Antibody Fv design against a Collinsella transcriptional regulator

Target, a transcriptional regulator from Collinsella: MAFTETLKAVMDAKNLRSVDITSDEITAPYLSRLLKGKVKEPTWQKALVIINSLDMTVDEFCDLEAKLNAKHDSTTQDKEE

Starting Fv, numbered sequentially along each chain: VH: QVQLQESGPGLVAPSQSLSITCTVSGFSLTSTFLNWVRQPPGKGLEWLGMIIKKRFEFYNSALKSRLSISKDNSKSQVFLKMNSLHTDDTARYYCARETSSPLLYWGQGTTVTVSS VL: DIVLTQSPASLSASVGETVTITCRASGNIGDFLAWYQQKQGKSPQLLVYYVDKLADGVPSRFSGSGSGTQYSLKINSLQPDDFGSYYCQHSYIIVTFGGGTKLEIK

A model of the two together, with the target as the first chain:
């Protein structure tokens, strides 16, 4: 959920297409299911491959994910980032 | 104490390039989203772009072709460059730090006038 | 890109009145809405973020509300120090400001 929303946001902001993300490790059918919300969360190894294909570091992606997800968790307020 | 201070050329001729430096203190550039915003005289705020952590940048789509943002973490500086200036690029230019809230800390801004 | 339309563009009101400024988004922006105050010759200052959360030090007479595409900033019991310009902002990855509302105290 939070991973996929962040991935979509980066793709939109950078004008990236699915073909810019797909690889031997991240197949087109897998990425399609992920972007449609039919995959709950990628494995951490698939997540690392995807993040690298965005030309981002894990830290950059995680900071952005925390920013975009912070208000979804505003009622709990147990995660400060 | 968190501080941001912009410095720029003041007056620039049309068709030339603009370079502005944001010098920061009281926080690490590696831990923040740093944004550039401008305001033409008597007009509203316009976001130009941001840089996160290492070198990952996002820009206002209308201005993207003329802008670049970079930083030097060892000098605690962020740089804005704008090419092919027009007179309507005359504005006050701000850098602003994003924290857990949107843009909480702003510099005082630096005025750039684009005129012959 | 999201476009934010503020209304009114300018507003005059007396001390003690309650005013409401609106911000309409061209698409659903959810909770990604903030409000800034800018006094003449000064940098903008954050008032409200995530629609309805007050920034530190902001008086409780300021309040934000809204959802979807329609958002409002309400200032109860208007004070002389409240005059200036107000901007709504959408901030997801790309940041957009509304056109501003100039509030003048009679």
């Amino acid at each position: 959920m939070a991973f996929t929303e962040t991935l979509k946001a980066v793709m939109d902001a950078k004008n990236l297409r699915s073909v810019d993300i797909t690889s031997d490790e991240i197949t087109a059918p897998y990425l399609s299911r992920l972007l449609k919300g039919k995959v709950k969360e990628p494995t951490w190894q698939k997540a690392l491959v995807i993040i690298n294909s965005l030309d981002m570091t894990v830290d950059e992606f995680c900071d952005l994910e925390a920013k975009l997800n912070a208000k979804h968790d505003s009622t709990t307020q147990d995660k400060e980032e | 104490q968190v501080q941001l201070q912009e410095s720029g050329p003041g007056l620039v001729a049309p068709s030339q390039s603009l370079s502005i430096t944001c010098t920061v203190s009281g926080f690490s550039l590696t831990s923040t989203f740093l944004n550039w915003v401008r305001q033409p005289p008597g007009k509203g705020l316009e976001w130009l772009g941001m840089i996160i952590k290492k070198r990952f940048e996002f820009y206002n789509s209308a201005l993207k072709s003329r802008l670049s943002i970079s930083k030097d973490n060892s000098k605690s500086q962020v740089f804005l460059k704008m090419n092919s200036l027009h007179t309507d690029d005359t504005a006050r230019y701000y850098c602003a730090r994003e924290t857990s809230s949107p843009l909480l800390y702003w510099g005082q801004g630096t005025t750039v006038t684009v005129s012959s | 890109d999201i476009v934010l339309t503020q209304s009114p563009a300018s507003l005059s009101a007396s001390v003690g009145e309650t005013v409401t400024i609106t911000c309409r988004a061209s698409g659903n922006i959810g909770d990604f809405l903030a409000w800034y105050q800018q006094k003449q010759g000064k940098s903008p200052q954050l008032l409200v973020y995530y629609v309805d959360k007050l920034a530190d030090g902001v008086p409780s007479r300021f309040s934000g509300s809204g959802s979807g595409t329609q958002y409002s900033l309400k200032i109860n019991s208007l004070q002389p120090d409240d005059f200036g310009s107000y901007y709504c902002q959408h901030s997801y990855i790309i940041v957009t400001f509304g056109g501003g509302t100039k509030l003048e105290i009679k």

All structures and binding changes below are a model's predictions for each variant, not measurements.

Round 1. The starting design, as the first parent, received VH F33Y/F56W and VL S91Q. VH F33 had rested on target D63, L64 and K67, VH F56 on target V10, K14, D55, M56 and E60, and VL S91 had grazed target K67. Predicted affinity after these substitutions was greatly reduced. No reliable complex emerged, so the loss could not be traced to any one of them.

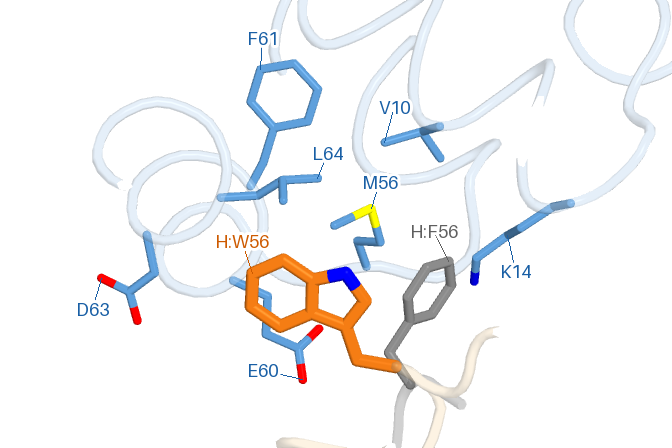
VH F56W near target V10, K14, M56 and E60, with the old side chain gray, the new one orange and target residues blue. Throughout, dashed lines are the polar contacts of just the one model drawn; the text goes by what most predictions agree on, which may be fewer bonds.

Round 2. VL Y92F removed the hydroxyl from a residue that lay against target A9 and L68 and made a backbone hydrogen bond to K67. For this substitution, computed binding was lower. The variant could not be placed with confidence, leaving no contacts to explain why the hydroxyl mattered.

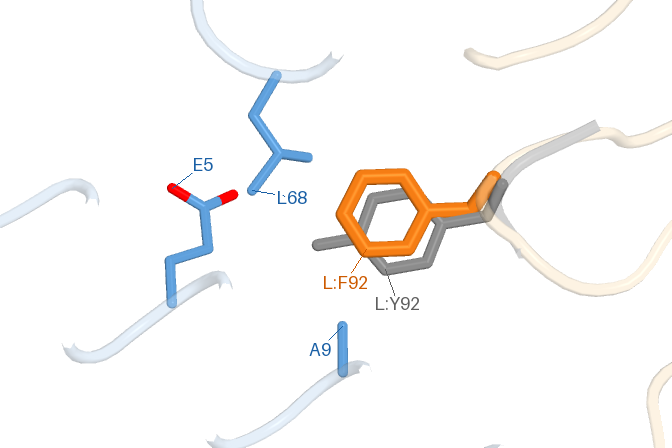
VL Y92F beside target E5, A9 and L68.

Round 3. VL Y92R replaced the same ring on target A9 and L68 with a flexible cation. Relative to the parent, it made an about equivalent predicted binder and was not kept. The backbone bond to target K67 survived, but the packing was lost, as were VH R55's bond to target E60 and VH F56's contact with target V10. A new backbone hydrogen bond from VH S100 to target D78 may have compensated.

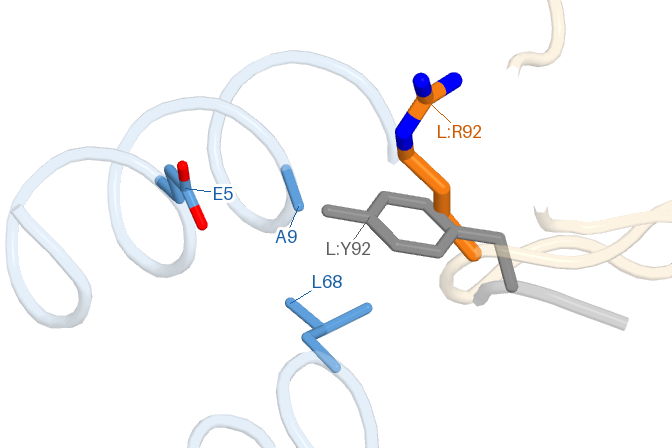
VL Y92R beside target E5, A9 and L68.

Round 4. VH K53H changed a lysine that touched target D59, E60 and D63, forming a salt bridge with D63. By prediction, it probably left the Fv binding about as tightly, and the parent stayed. Histidine touched the same residues and hydrogen-bonded to D63, though VH R55 lost its backbone bond to target E60. The salt bridge appeared replaceable.

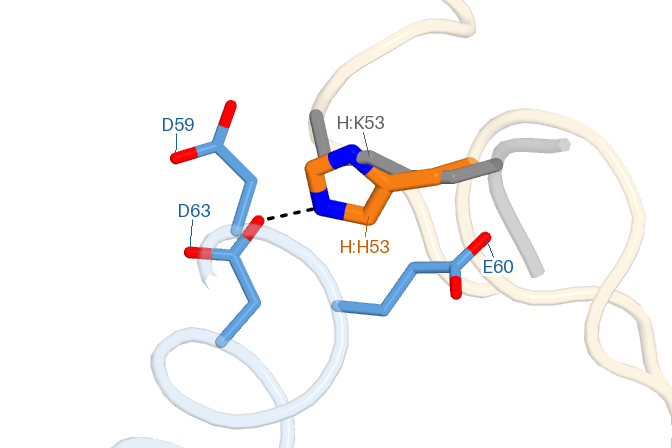
VH K53H with target D59, E60 and D63.

Round 5. VH S100Y enlarged a CDR-H3 residue that had no consistent target contact. When it was introduced, modelled binding held roughly steady, and the parent stayed. The tyrosine only brushed target Q77 and D78, presumably burying too little surface to matter.

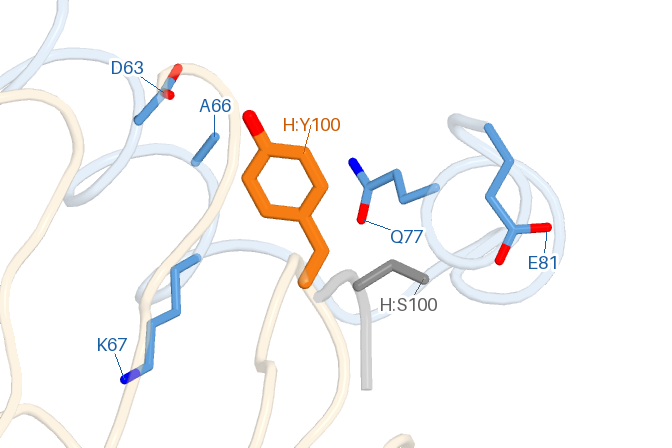
VH S100Y with target D63, K67, Q77 and E81.

Round 6. VH I52R/F58L altered two CDR-H2 residues: I52 had touched target E60, and F58 target A13 and K14. Predicted affinity after the pair was sharply reduced. The model found no dependable binding arrangement. Crowding by arginine or loss of the aromatic ring could have been responsible.

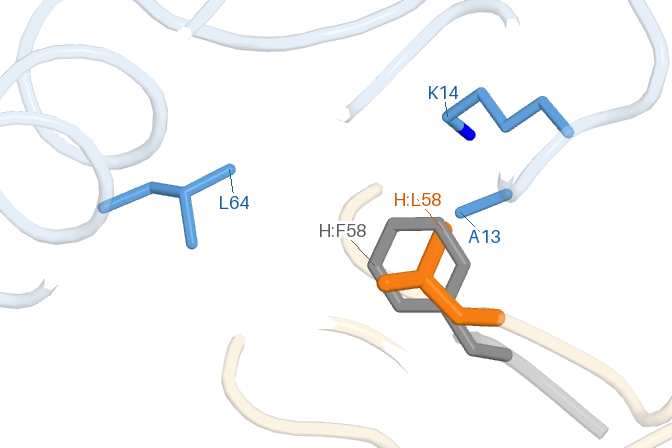
VH F58L near target A13, K14 and L64.

Round 7. The substitutions were VL D31S/Y50F/Y92W. VL D31 had touched target K71, VL Y50 target A70 and K71, and VL Y92 target A9, K67 and L68. For this set, computed binding was about level, and none was carried forward. VL S31 grazed target K71 and H72, VL F50 retained only target A70, and VL W92 reproduced tyrosine's contacts. Packing on target K71 seemed to contribute little.

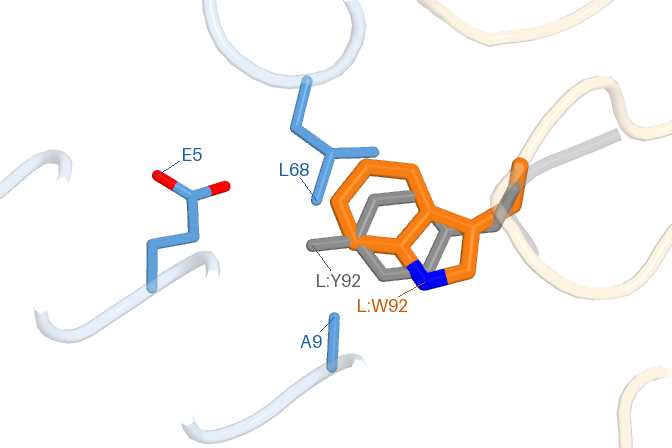
VL Y92W beside target E5, A9 and L68.

Round 8. VH F56A cut back to a methyl group the side chain lying against target V10, K14, D55, M56 and E60. Relative to the parent, it made a far better predicted binder, which became the new parent. VH A56 touched target M56 and E60, with a backbone hydrogen bond to E60. Neighboring VH R55 gained a hydrogen bond to target N52 and packing against D55 and M56. VH K53 lost packing on target D59 and D63, and VL Y50 on target K71. Despite its many contacts, the ring had likely kept CDR-H2 from settling against the target.

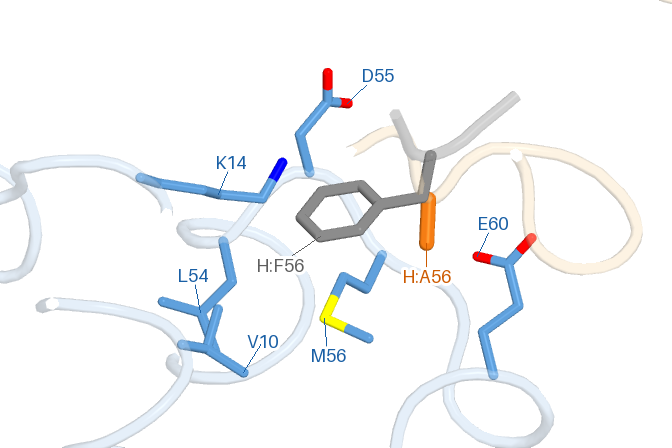
VH F56A among target V10, K14, D55, M56 and E60.

Round 9. VH K53G was paired with VL I93V. The lysine had touched target E60 and formed a salt bridge with D63, while the isoleucine had lain against target A9, V10, A13, L64 and L68. The pair probably left the Fv binding more tightly, as modelled, and was carried forward. The pose shifted: glycine only grazed E60, and valine kept the hydrophobic patch except V10. Smaller side chains may have allowed a better seating, though neither substitution was tested alone.

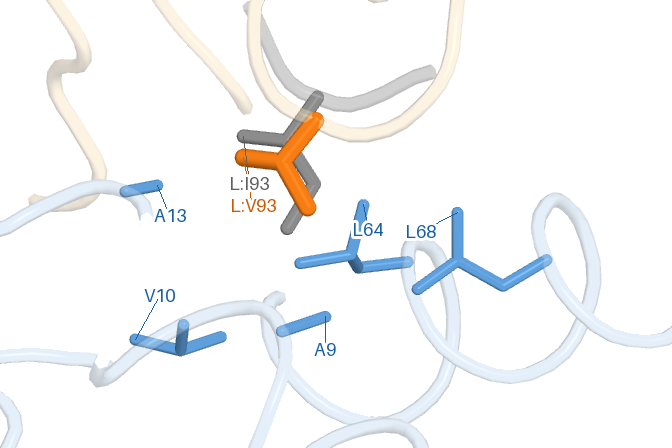
VL I93V among target A9, V10, A13, L64 and L68.

Round 10. VH F58Y was paired with VL S91A. In this parent, VH F58 contacted target V10, A13, K14, M56 and L64, and VL S91 hydrogen-bonded to target K67. When both were introduced, predicted binding declined steeply. Tyrosine kept only A13 and K14, alanine could not bond to K67, and VL Y50 moved from target H72 to K71. A hydroxyl may fit poorly in this largely nonpolar site, but the missing hydrogen bond was also a plausible cause.

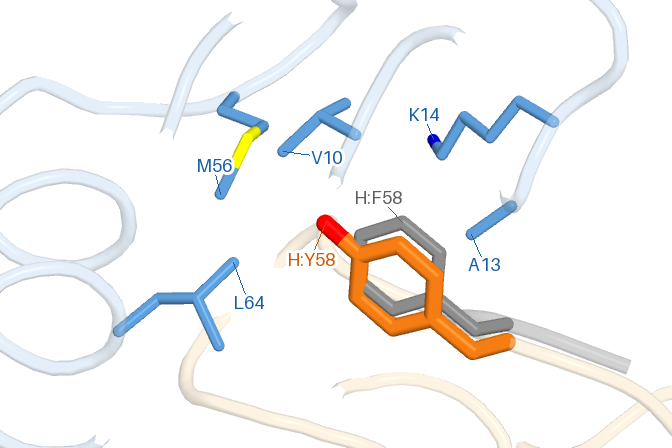
VH F58Y among target V10, A13, K14, M56 and L64.

Round 11. VH I52V/F58I was combined with VL Y49L. VH I52 had rested on target E60 and L64, VH F58 had filled the site just described, and framework VL Y49 had no consistent contact. Computed affinity afterward was greatly reduced. In a shifted pose, VH V52 merely brushed target E60 and D63, VH I58 reached only target A13 and K14, and VL L49 stayed out of contact. VL S91 lost its bond to target K67. The smaller VH side chains probably underfilled the surface around target L64.

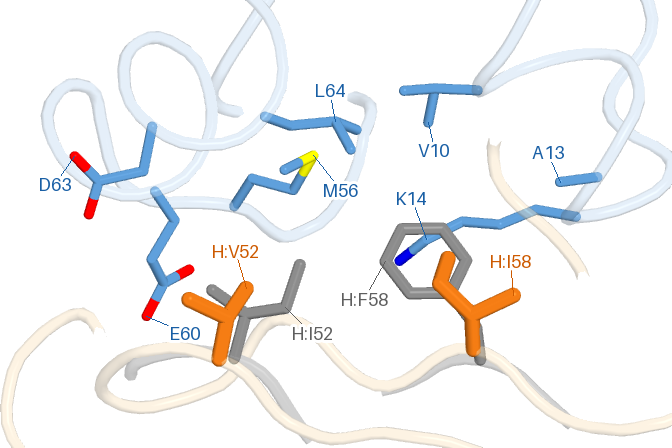
VH I52V/F58I with target V10, A13, K14, M56, E60 and L64.

Round 12. VH A56N/E98L was combined with VL F32G. VH A56 had touched target M56 and E60, VH E98 had formed a salt bridge with target K67, and VL F32 had covered target L68. For this set, predicted binding was much lower. No trustworthy pose was obtained. Added bulk at VH 56, the lost charge and the lost ring were all possible causes.

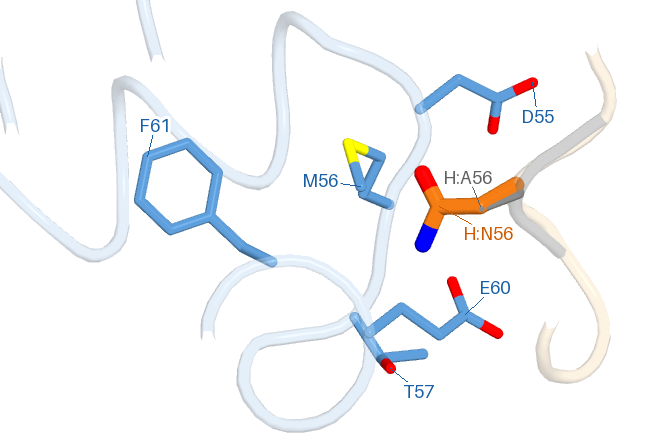
VH A56N laid onto the parent's pose, near target D55, M56, T57 and E60.

Round 13. The substitutions were VH S31N/F58M and VL F32K. VH S31 had grazed target D63, VH F58 had spanned target V10, A13, K14, M56 and L64, and VL F32 had touched target L68. Relative to the parent, they made a far poorer predicted binder. Asparagine still grazed D63, and lysine kept L68 while bonding to the backbone of target A70. Methionine held only V10 and K14, and VL S91 lost its bond to target K67, which suggested a loosening of the interface's center.

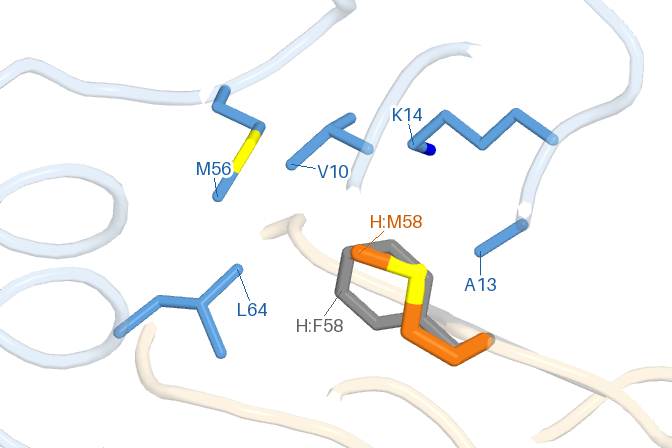
VH F58M among target V10, A13, K14, M56 and L64.

Round 14. VH R55V/E98D was combined with the reversion VL V93I. VH R55 had engaged target N52, D55, M56, T57 and E60, VH E98 target K67, and VL V93 target A9, A13, L64 and L68. By prediction, the set probably left the Fv binding less tightly. VH V55 kept only M56 and the backbone bond to E60, and VH D98 kept the salt bridge without the packing. VL I93 regained target V10 and VH T99 bonded to target D78, but VL F32 left target L68, and VL S91 and Y92 lost their bonds to target K67. Weaker anchoring at target D55 and K67 likely outweighed the gains.

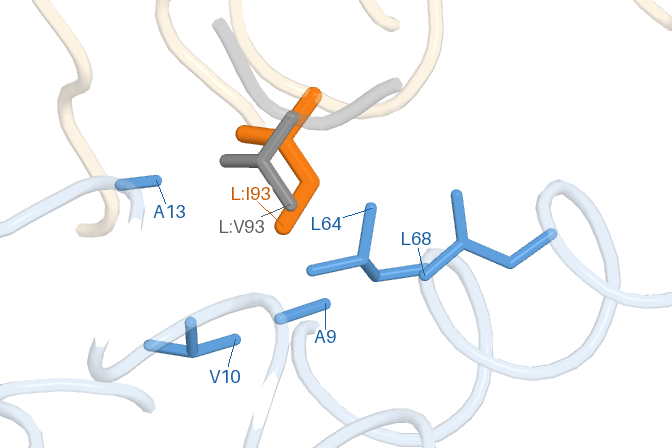
VL V93I among target A9, V10, A13, L64 and L68.

Round 15. VH R55K was paired with VL Y50N. The arginine's contacts had included a hydrogen bond to target N52 and a salt bridge with D55, and the tyrosine had leaned on target H72. When the pair was introduced, modelled binding held about steady, and the parent stayed. Lysine lost N52 but preserved the salt bridge and the other contacts, while asparagine skimmed target A70 and K71. A long cation seemed sufficient at VH 55.

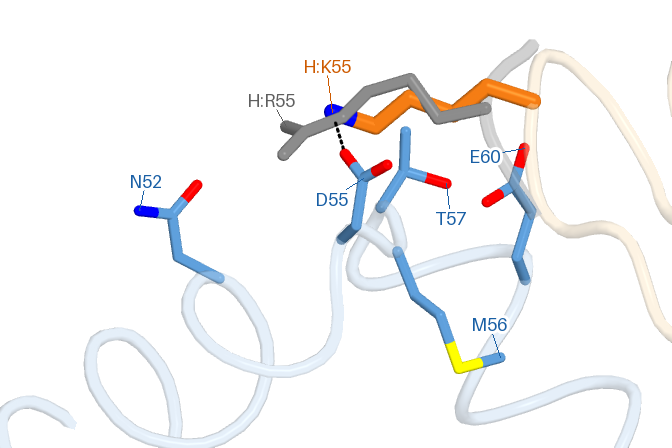
VH R55K with target N52, D55, M56, T57 and E60.

Round 16. VH K54R/E57T was combined with VL I94L. VH K54 had made a backbone hydrogen bond to target E60, VH E57 had grazed target K14, and VL I94 had touched target A13. Predicted affinity after these substitutions was improved, and the variant became the parent. Arginine and leucine kept their predecessors' contacts, while VH T57 restored a backbone hydrogen bond to K14 seen in the starting design. That bond may have helped, but no substitution was isolated.

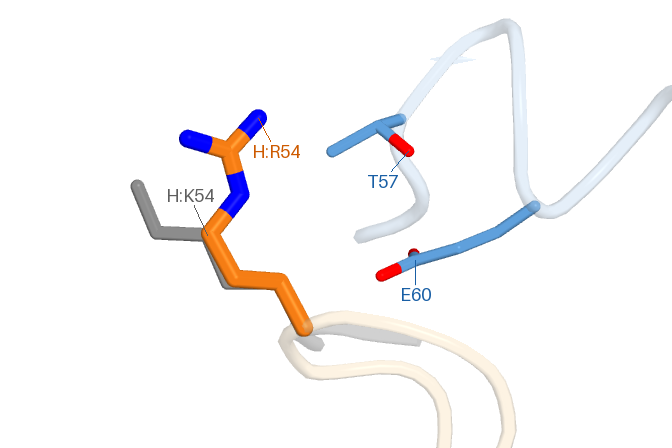
VH K54R near target T57 and E60.

Round 17. VL F32D/Y92F changed two rings lying against target L68, with VL Y92 also contacting target A9 and K67. For this pair, computed binding was lower. VL D32 touched target K71 instead of L68, and VL F92 kept all of tyrosine's contacts. Uncovering the leucine may have been costly, although VL Y92F had already been unfavorable alone.

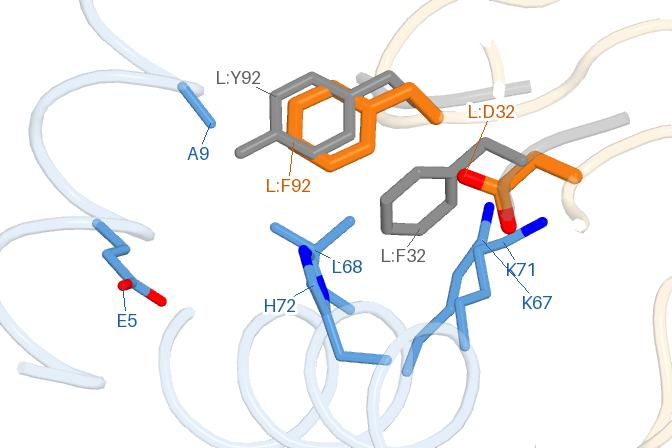
VL F32D/Y92F with target A9, K67, L68, K71 and H72.

Round 18. VL S91N/Y92F altered two residues that hydrogen-bonded to target K67, the tyrosine through its backbone while resting on target A9 and L68. Relative to the parent, the pair made a poorer predicted binder. Those contacts all persisted, and only VL Y50's contact with target H72 disappeared, so the contacts did not readily explain the decline. Tyrosine, arginine and tryptophan all offer a side-chain hydrogen-bond donor that phenylalanine lacks, which hinted that some polarity suits VL 92.

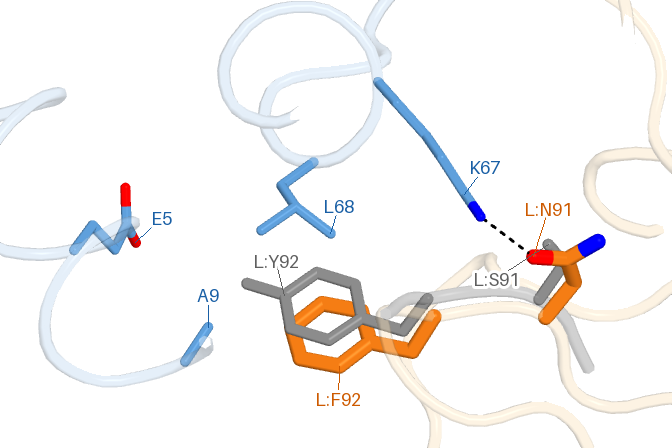
VL S91N/Y92F with target E5, A9, K67 and L68.

The best design came from round 16. It carried VH K53G/K54R/F56A/E57T and VL I93V/I94L, had a confidently modelled interface, and was predicted to bind far better than the start.

Final Fv: VH: QVQLQESGPGLVAPSQSLSITCTVSGFSLTSTFLNWVRQPPGKGLEWLGMIIGRRATFYNSALKSRLSISKDNSKSQVFLKMNSLHTDDTARYYCARETSSPLLYWGQGTTVTVSS VL: DIVLTQSPASLSASVGETVTITCRASGNIGDFLAWYQQKQGKSPQLLVYYVDKLADGVPSRFSGSGSGTQYSLKINSLQPDDFGSYYCQHSYVLVTFGGGTKLEIK

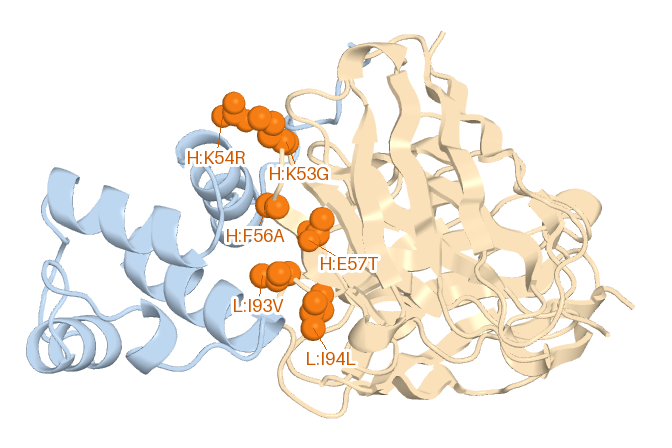
The whole final complex, with the target pale blue, the Fv pale orange and side chains that differ from the start as orange spheres.

The predictions favored nonpolar cover for the target's helical patch of A9, V10, A13, L64 and L68, supplied by VH F33, I52 and F58 and VL F32, Y92, V93 and L94. They also favored polar anchors around it. Target K67 was held by an acid at VH 98, the hydroxyl of VL S91 and the backbone of VL Y92. Target D55 paired with arginine or lysine at VH 55, and target E60 and K14 bonded to the CDR-H2 backbone. The clearest single preference was for a small side chain, alanine, at VH 56. The salt bridge to target D63 and the packing on K71 appeared dispensable.

The predictions argued against bulk at VH 56 and phenylalanine at VL 92. Every variant that replaced VH F58 fared far worse, and both sets that put a charge at VL 32 lost ground, though always alongside other substitutions. The favored binder therefore kept those rings, preserved the bonds around target K67, and left CDR-H2 room to lie close to target D55, M56 and E60.